# Tuning a minibinder against a DUF222 domain-containing protein

The surface this binder covers on its target, a DUF222 domain-containing protein from Mycobacteriales, is a patch of loops and helices. The loops offer aromatic rings and polar groups, while the helices add aliphatic and charged side chains. The binder is a helical miniprotein of 80 residues. Every structure and binding effect here is computed rather than measured.

Target sequence: MNPHRPRKPRPEVPAVALLREWREHVEQTERRVRDGDYGYYTGCECCDGIVLTDARDRLESIMRNGGRRAHRLRIAVESLDRRFLLVTAEDPNSWRSQPWWRRRVPHG

Starting binder: PSSNLLWVLMKSMMAKFNKEGVSMDVLKSFSEEDFVDIFALVEKKAGRSLNDSREVHRAVKDMPISDLQEITRIVAKAKQ

Computed backbone of the complex, before any changes:
């Protein structure tokens, strides 16, 4: 260990962990639609999904800033985004100030 | 608070109201600006600042539904 190297003030969340969180939200949403939980707020799982969309904000920043090195990440995120769009519709109660991934509601 | 935290507040309250069997109609009637006022009252009731999405969600989840309803009533009355 090099005692003269300063510690970083906060470790960054790796992209793979953010991708797992976004995948989890997509999979939760797919389960809700499969189980007939259409429309606005049908159970406790929506509460956990609420915070999981923060992962998509952070993935957007990484993809925007990552150039060619983010190519594989972009492919993975876009695949999940397509799955999410298939099981959601536009949320009529959403705010236009929010990114598109926050303006969705489960829909079969 | 940021627009993201206000959104998390709104969604967390909607989920809480739904879980408790309380109509969400009052929440749907509020603008984003109204949630600034709601956020301040939630922080006051919680007795602390709420600085990220998990803190906001947790504060709403843990708060008695009657307190959340009183907060919505205060803000709804003030906007008349």
């Amino acid at each position: 260990m090099n005692p003269h190297r300063p510690r970083k003030p906060r470790p960054e969340v790796p992209a793979v962990a953010l991708l797992r969180e976004w995948r989890e939200h997509v999979e939760q949403t797919e389960r809700r639609v499969r189980d007939g939980d259409y429309g606005y707020y049908t159970g406790c799982e929506c509460c956990d999904g609420i915070v999981l969309t923060d992962a998509r904000d952070r993935l957007e920043s990484i993809m925007r800033n990552g150039g060619r090195r983010a190519h594989r990440l972009r492919i993975a995120v876009e695949s999940l985004d397509r799955r999410f769009l298939l099981v959601t519709a536009e949320d009529p109660n959403s705010w236009r100030s929010q990114p598109w991934w926050r303006r969705r509601v489960p829909h079969g | 608070p940021s627009s993201n935290l206000l959104w998390v507040l709104m969604k967390s309250m909607m989920a809480k109201f739904n879980k408790e069997g309380v109509s969400m109609d009052v929440l749907k009637s509020f603008s984003e600006e109204d949630f600034v006022d709601i956020f301040a009252l939630v922080e006051k009731k919680a007795g602390r600042s709420l600085n990220d999405s998990r803190e906001v969600h947790r504060a709403v989840k843990d708060m008695p539904i009657s307190d959340l309803q009183e907060i919505t009533r205060i803000v709804a009355k003030a906007k008349q």

At the outset, the binder's first helix makes most of the contacts, reaching target Tyr41, Ile50, Trp95, Gln98 and Arg102, among others. Its third helix also meets target Trp95, and its fourth meets target Val51 and Asp54. Each design is compared with the parent sequence, meaning the best binder up to that point.

## Design 1: M10Q

In silico, M10Q should raise affinity for the target. Binder Met10, in helix 1, rests against target Trp95. Glutamine keeps that contact and adds a hydrogen bond to the backbone of target Asn93, which methionine's side chain cannot donate. That bond plausibly explains the gain, although nearby contacts also rearrange. The change is carried forward.

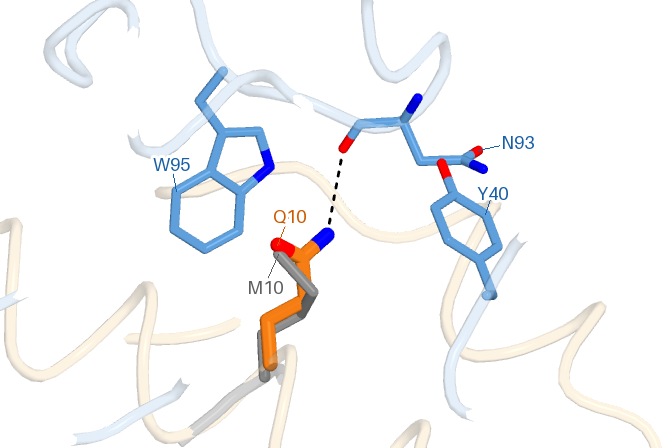
M10Q, with the old side chain in gray, the new one in orange, and target Tyr40, Asn93 and Trp95 in blue. Dashes in these pictures mark polar contacts in a single prediction; the text counts only contacts that most of the models share.

## Design 2: S3Q+F30R+E32D

Following S3Q+F30R+E32D, the target is predicted to be bound worse than by the parent sequence. Binder Gln3 keeps the hydrogen bonds to target Ser97 and Gln98, and binder Asp32 still reaches target Trp95 and Ser97. Arg30, in a binder loop, even adds a backbone hydrogen bond to that tryptophan. These contacts do not explain the loss, and no single change can be blamed.

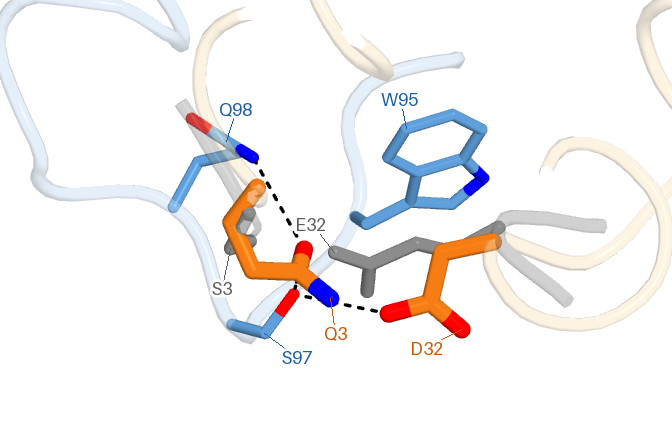
S3Q and E32D beside target Trp95, Ser97 and Gln98.

## Design 3: Q10G+E33D+I65V

Q10G+E33D+I65V is expected to render the binder far less potent at binding the target. Glycine at binder position 10 gives up both the bond to target Asn93 and the packing against target Trp95, and it also tends to destabilize helices. Binder positions 33 and 65 make no lasting target contact, so Q10G is the likeliest cause, though it is not tested alone.

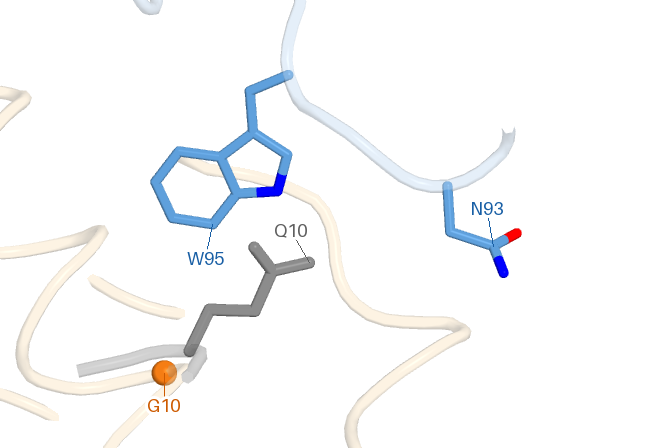
Q10G beside target Asn93 and Trp95.

## Design 4: V8T

Modelled binding after V8T is better than that of the parent sequence. Binder Val8, in helix 1, sits against target Ile50, whereas threonine only grazes it. Threonine is similar in shape but trades a methyl for a hydroxyl, which may suit a partly exposed spot. No new bond appears, so the reason remains uncertain. V8T joins M10Q in the parent sequence.

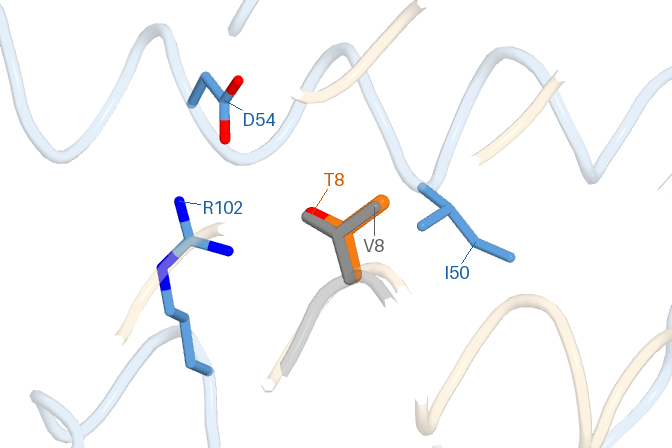
V8T near target Ile50, Asp54 and Arg102.

## Design 5: R48K

The prediction flags R48K as a possible no-op for affinity. Neither residue at this binder loop position holds on to the target, and the positive charge is conserved. The binder shifts, gaining some contacts and losing others with no clear net effect. The parent sequence stays.

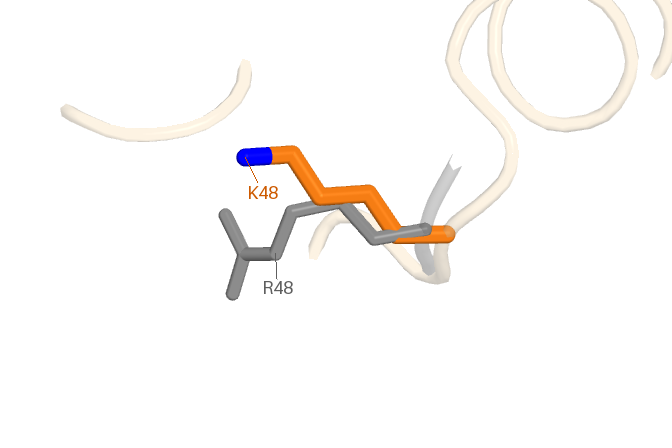
R48K, with no target residue close enough to be drawn.

## Design 6: V22A

In silico, V22A should not appreciably alter affinity for the target. This binder loop position has no lasting target contact before or after, which probably explains why a smaller side chain is tolerated. The pose moves and trades contacts elsewhere, and the change is not kept.

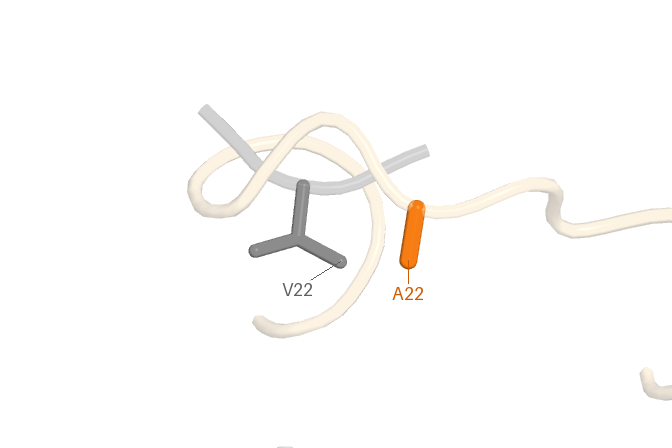
V22A, with no target residue near enough to show.

## Design 7: Q10M

Following Q10M, the target is predicted to be bound far worse than by the parent sequence. The restored binder methionine still lies against target Trp95 but loses the backbone bond to target Asn93. The pose also shifts, breaking a salt bridge between binder Lys11 and target Asp91. This reversal supports keeping glutamine.

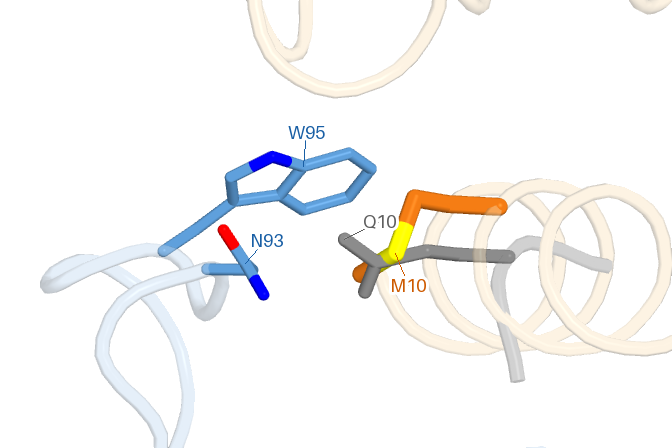
Q10M beside target Asn93 and Trp95.

## Design 8: S3N

S3N is expected to leave the binder about as potent at binding the target. Binder Ser3 bonds to target Gln98 through both side chain and backbone, while asparagine keeps only the backbone bond in a shifted pose. The side-chain bond therefore looks dispensable. With no clear gain, serine stays.

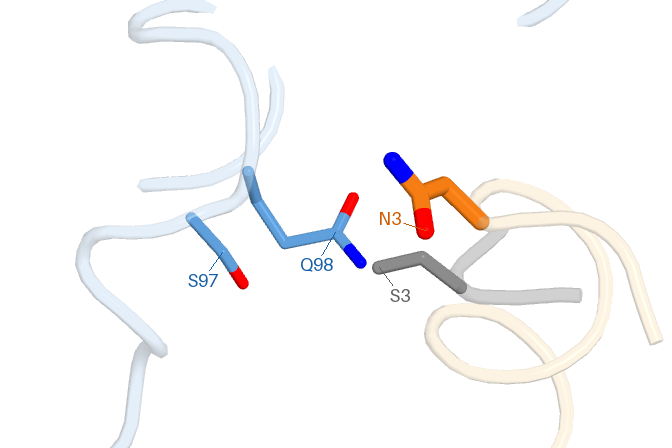
S3N beside target Ser97 and Gln98.

## Design 9: Q10R

Computed binding after Q10R is far worse than that of the parent sequence. Like glutamine, binder Arg10 bonds to the backbone of target Asn93 and leans on target Trp95, so those contacts alone are not enough. The binder moves, losing its salt bridge to target Asp91 and contacts with target Tyr40. Perhaps the longer, charged side chain fits only at the expense of the surrounding interface.

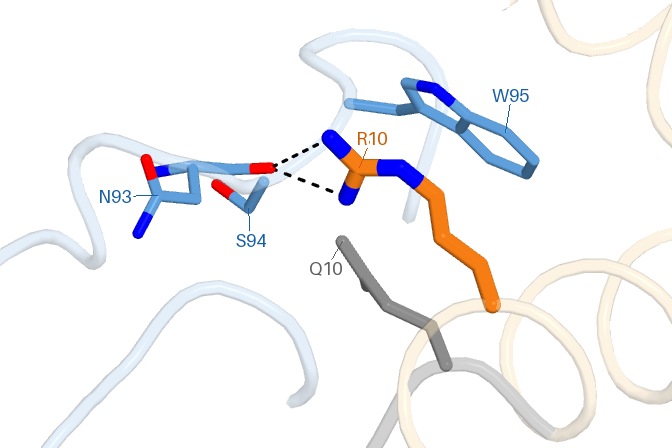
Q10R beside target Asn93, Ser94 and Trp95.

## Design 10: N4D+W7Y+K11E

The prediction flags N4D+W7Y+K11E for a possible large affinity loss. No reliable bound arrangement emerges, so only the old contacts offer clues. Binder Trp7 nestles against target Ile50, Thr53, Gln98 and Arg102, bonding to that arginine's backbone. Binder Lys11 pairs with target Asp91, and binder Asn4 lies near target Asp54 and Asp57. New negative charges could repel these aspartates, and tyrosine may fill the tryptophan's space poorly, but the effects cannot be separated.

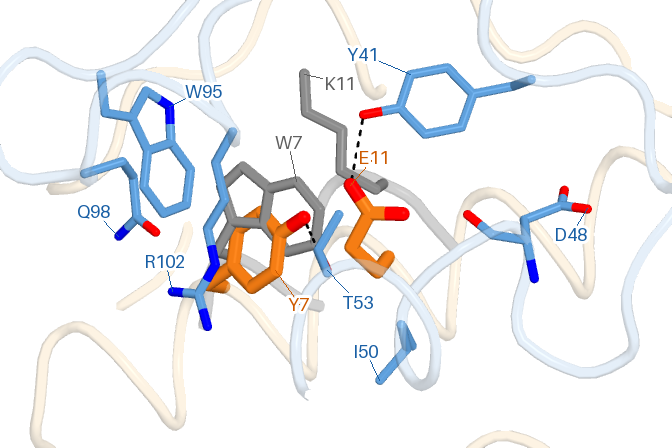
W7Y and K11E with target Tyr41, Asp48, Ile50, Thr53, Trp95, Gln98 and Arg102.

## Design 11: M24F

In silico, M24F should leave affinity about where it is. Met24, in a binder loop, touches target Tyr40, while phenylalanine meets target Tyr41 as the pose shifts. One hydrophobic contact with a tyrosine seems to substitute for another, and the parent sequence keeps methionine.

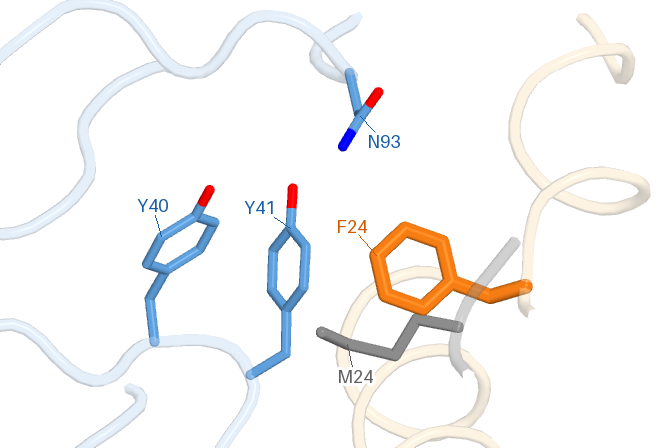
M24F near target Tyr40, Tyr41 and Asn93.

## Design 12: N4H+S31F+R54E

Following N4H+S31F+R54E, the target is expected to be bound far worse than by the parent sequence. Binder His4 gains packing against target Asp54 and Arg102 and a hydrogen bond to the latter, while binder Phe31 finds no steady partner. Binder Glu54 largely loses the arginine's contact with target Val51. Reversing that charge near an acidic stretch of the target may be costly, although the other changes could contribute.

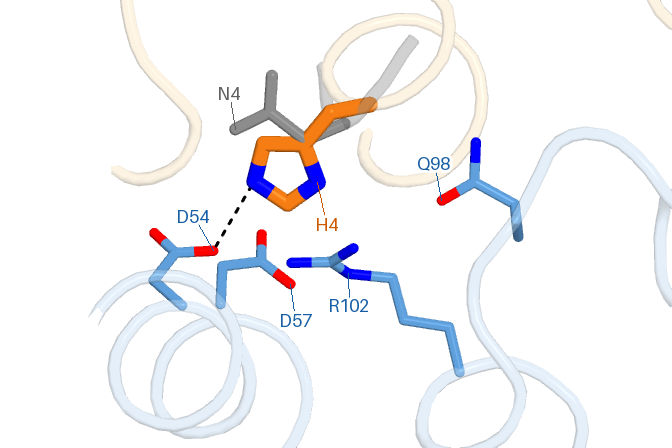
N4H among target Asp54, Asp57, Gln98 and Arg102.

## Design 13: T8V+Q10R+E33D

T8V+Q10R+E33D is predicted to render the binder far less potent at binding the target. Binder Val8 regains contact with target Ile50, binder Arg10 keeps glutamine's partners, and binder Asp33 stays off the interface. However, the pose shifts, the salt bridge to target Asp91 breaks, and binder Trp7 leaves target Ile50 and Thr53. Since Q10R alone gives a large predicted loss, it could account for much of this one.

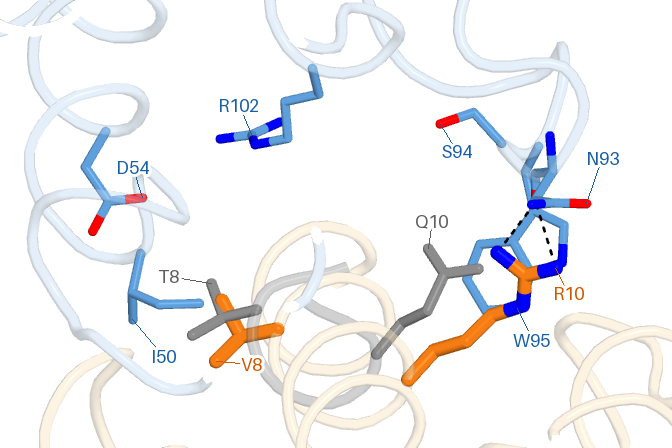
Q10R and T8V with target Ile50, Asp54, Asn93, Ser94, Trp95 and Arg102.

## Design 14: Q10R+R54K+R73M

Modelled binding after Q10R+R54K+R73M is worse than that of the parent sequence. Binder Arg10 again keeps its local contacts while the pose moves and the bridge to target Asp91 disappears. Binder Lys54 retains target Val51 and also reaches target Glu45, whereas binder position 73 has no lasting contact. The loss is milder than with Q10R alone, suggesting some compensation, but neither companion change is isolated.

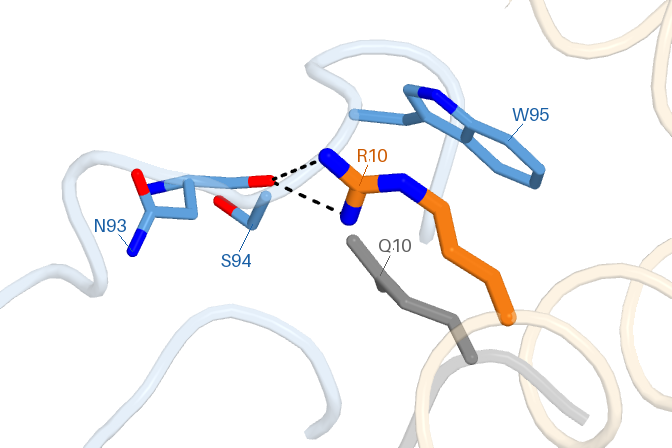
Q10R near target Asn93, Ser94 and Trp95.

## Design 15: T8V+N18R+A78K

The prediction flags T8V+N18R+A78K for a possible affinity loss. Binder Arg18 preserves asparagine's hydrogen bond to the backbone of target Tyr40, binder Lys78 stays clear of the target, and binder Val8 settles against target Ile50. The contacts offer no clear explanation, though the result fits the preference for threonine in design 4.

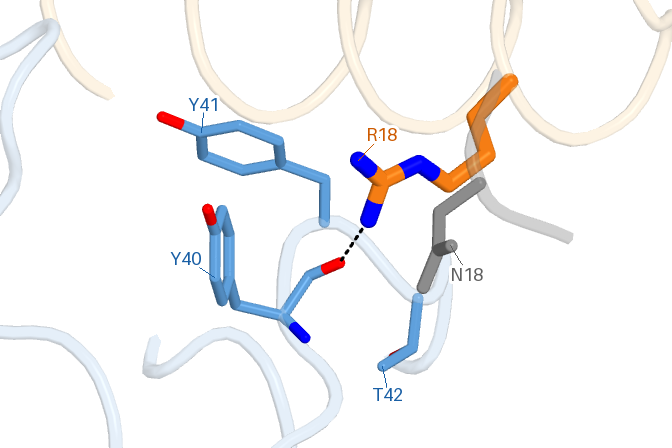
N18R beside target Tyr40, Tyr41 and Thr42.

## Design 16: A15M+V26E+K77E

In silico, A15M+V26E+K77E should raise affinity for the target. Binder Ala15, in helix 1, touches target Thr42, whereas the longer, flexible methionine reaches a hydrophobic cluster of target Tyr40, Tyr41 and Ile50. Binder positions 26 and 77 have no steady target contact before or after. The methionine is thus the likeliest contributor, though this design cannot establish that alone. All three changes are carried forward.

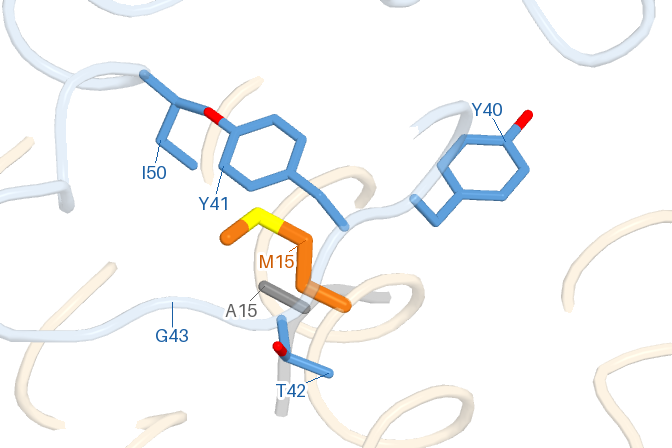
A15M among target Tyr40, Tyr41, Thr42, Gly43 and Ile50.

## Design 17: R54L

Following R54L, the target is predicted to be bound far worse than by the parent sequence. Binder Arg54, in helix 4, lies against target Val51, while leucine meets target Asp48 instead. Helix 1 also loses contacts with target Tyr40 and Thr42. A long, positive side chain probably suits this acidic neighborhood better than a branched, nonpolar one, even though the arginine shows no salt bridge.

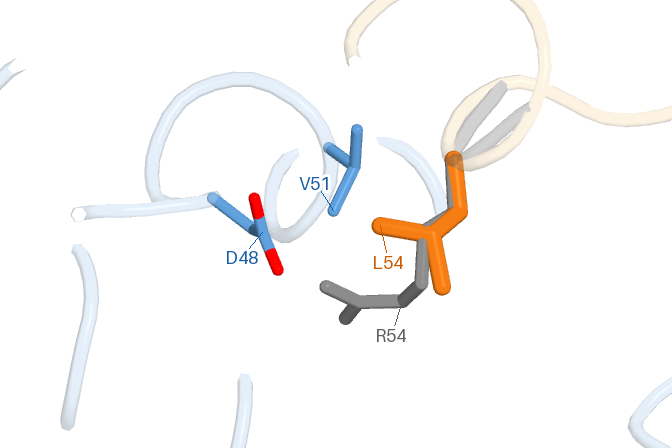
R54L near target Asp48 and Val51, with the old binder laid onto the new pose.

## Design 18: M15A

M15A is expected to render the binder less potent at binding the target. Alanine only brushes target Tyr40, Gly43 and Ile50, and binder Asn18 and Lys19 lose their contacts with target Tyr40 and Thr42, respectively. Because binder Glu26 and Glu77 remain, this reversal isolates a contribution from methionine, probably through hydrophobic packing. The parent sequence stays.

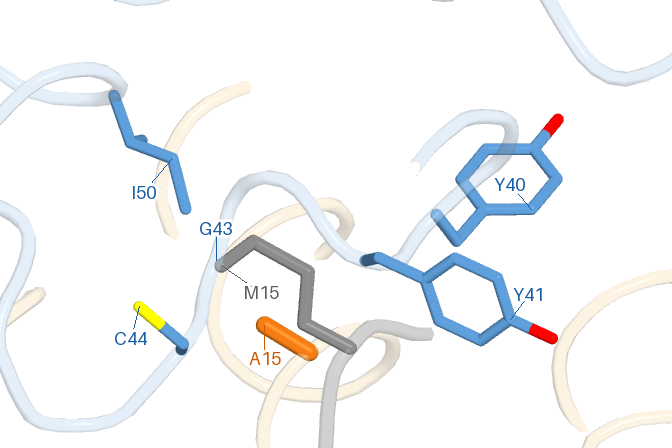
M15A among target Tyr40, Tyr41, Gly43, Cys44 and Ile50.

## What this target wants from a binder

The best overall is design 16, which carries V8T+M10Q+A15M+V26E+K77E. It is predicted to bind far better than the starting sequence, and its interface is modelled with confidence.

Final binder: PSSNLLWTLQKSMMMKFNKEGVSMDELKSFSEEDFVDIFALVEKKAGRSLNDSREVHRAVKDMPISDLQEITRIVAEAKQ

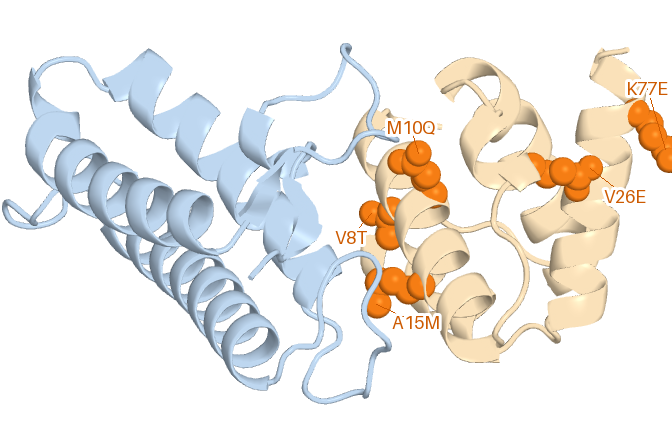
The final complex, with the target in pale blue, the binder in pale orange, and side chains that differ from the start as orange spheres.

The predictions favor an interface carried by binder helix 1. The clearest preferences are glutamine at position 10, a neutral hydrogen-bond donor that reaches target Asn93 while lying against target Trp95, and methionine at 15, a hydrophobic side chain long enough to meet target Tyr40, Tyr41 and Ile50. Threonine is favored over valine at binder position 8, for reasons the contacts leave open.

The models also support keeping a long, positive side chain at binder position 54, beside target Val51. The large ring of binder Trp7 and the charge of binder Lys11 look worth preserving, though they are only changed as part of a group. Binder Leu6, Glu32 and Phe35 complete the packing around target Trp95, and binder Met14 and Asn18 help hold target Tyr40.

The substitutions tried singly at binder positions 3, 22, 24 and 48 make little predicted difference. The predictions argue against methionine, arginine and probably glycine at binder position 10, alanine at 15 and leucine at 54. Less directly, they also argue against placing new negative charges opposite the target's acidic residues.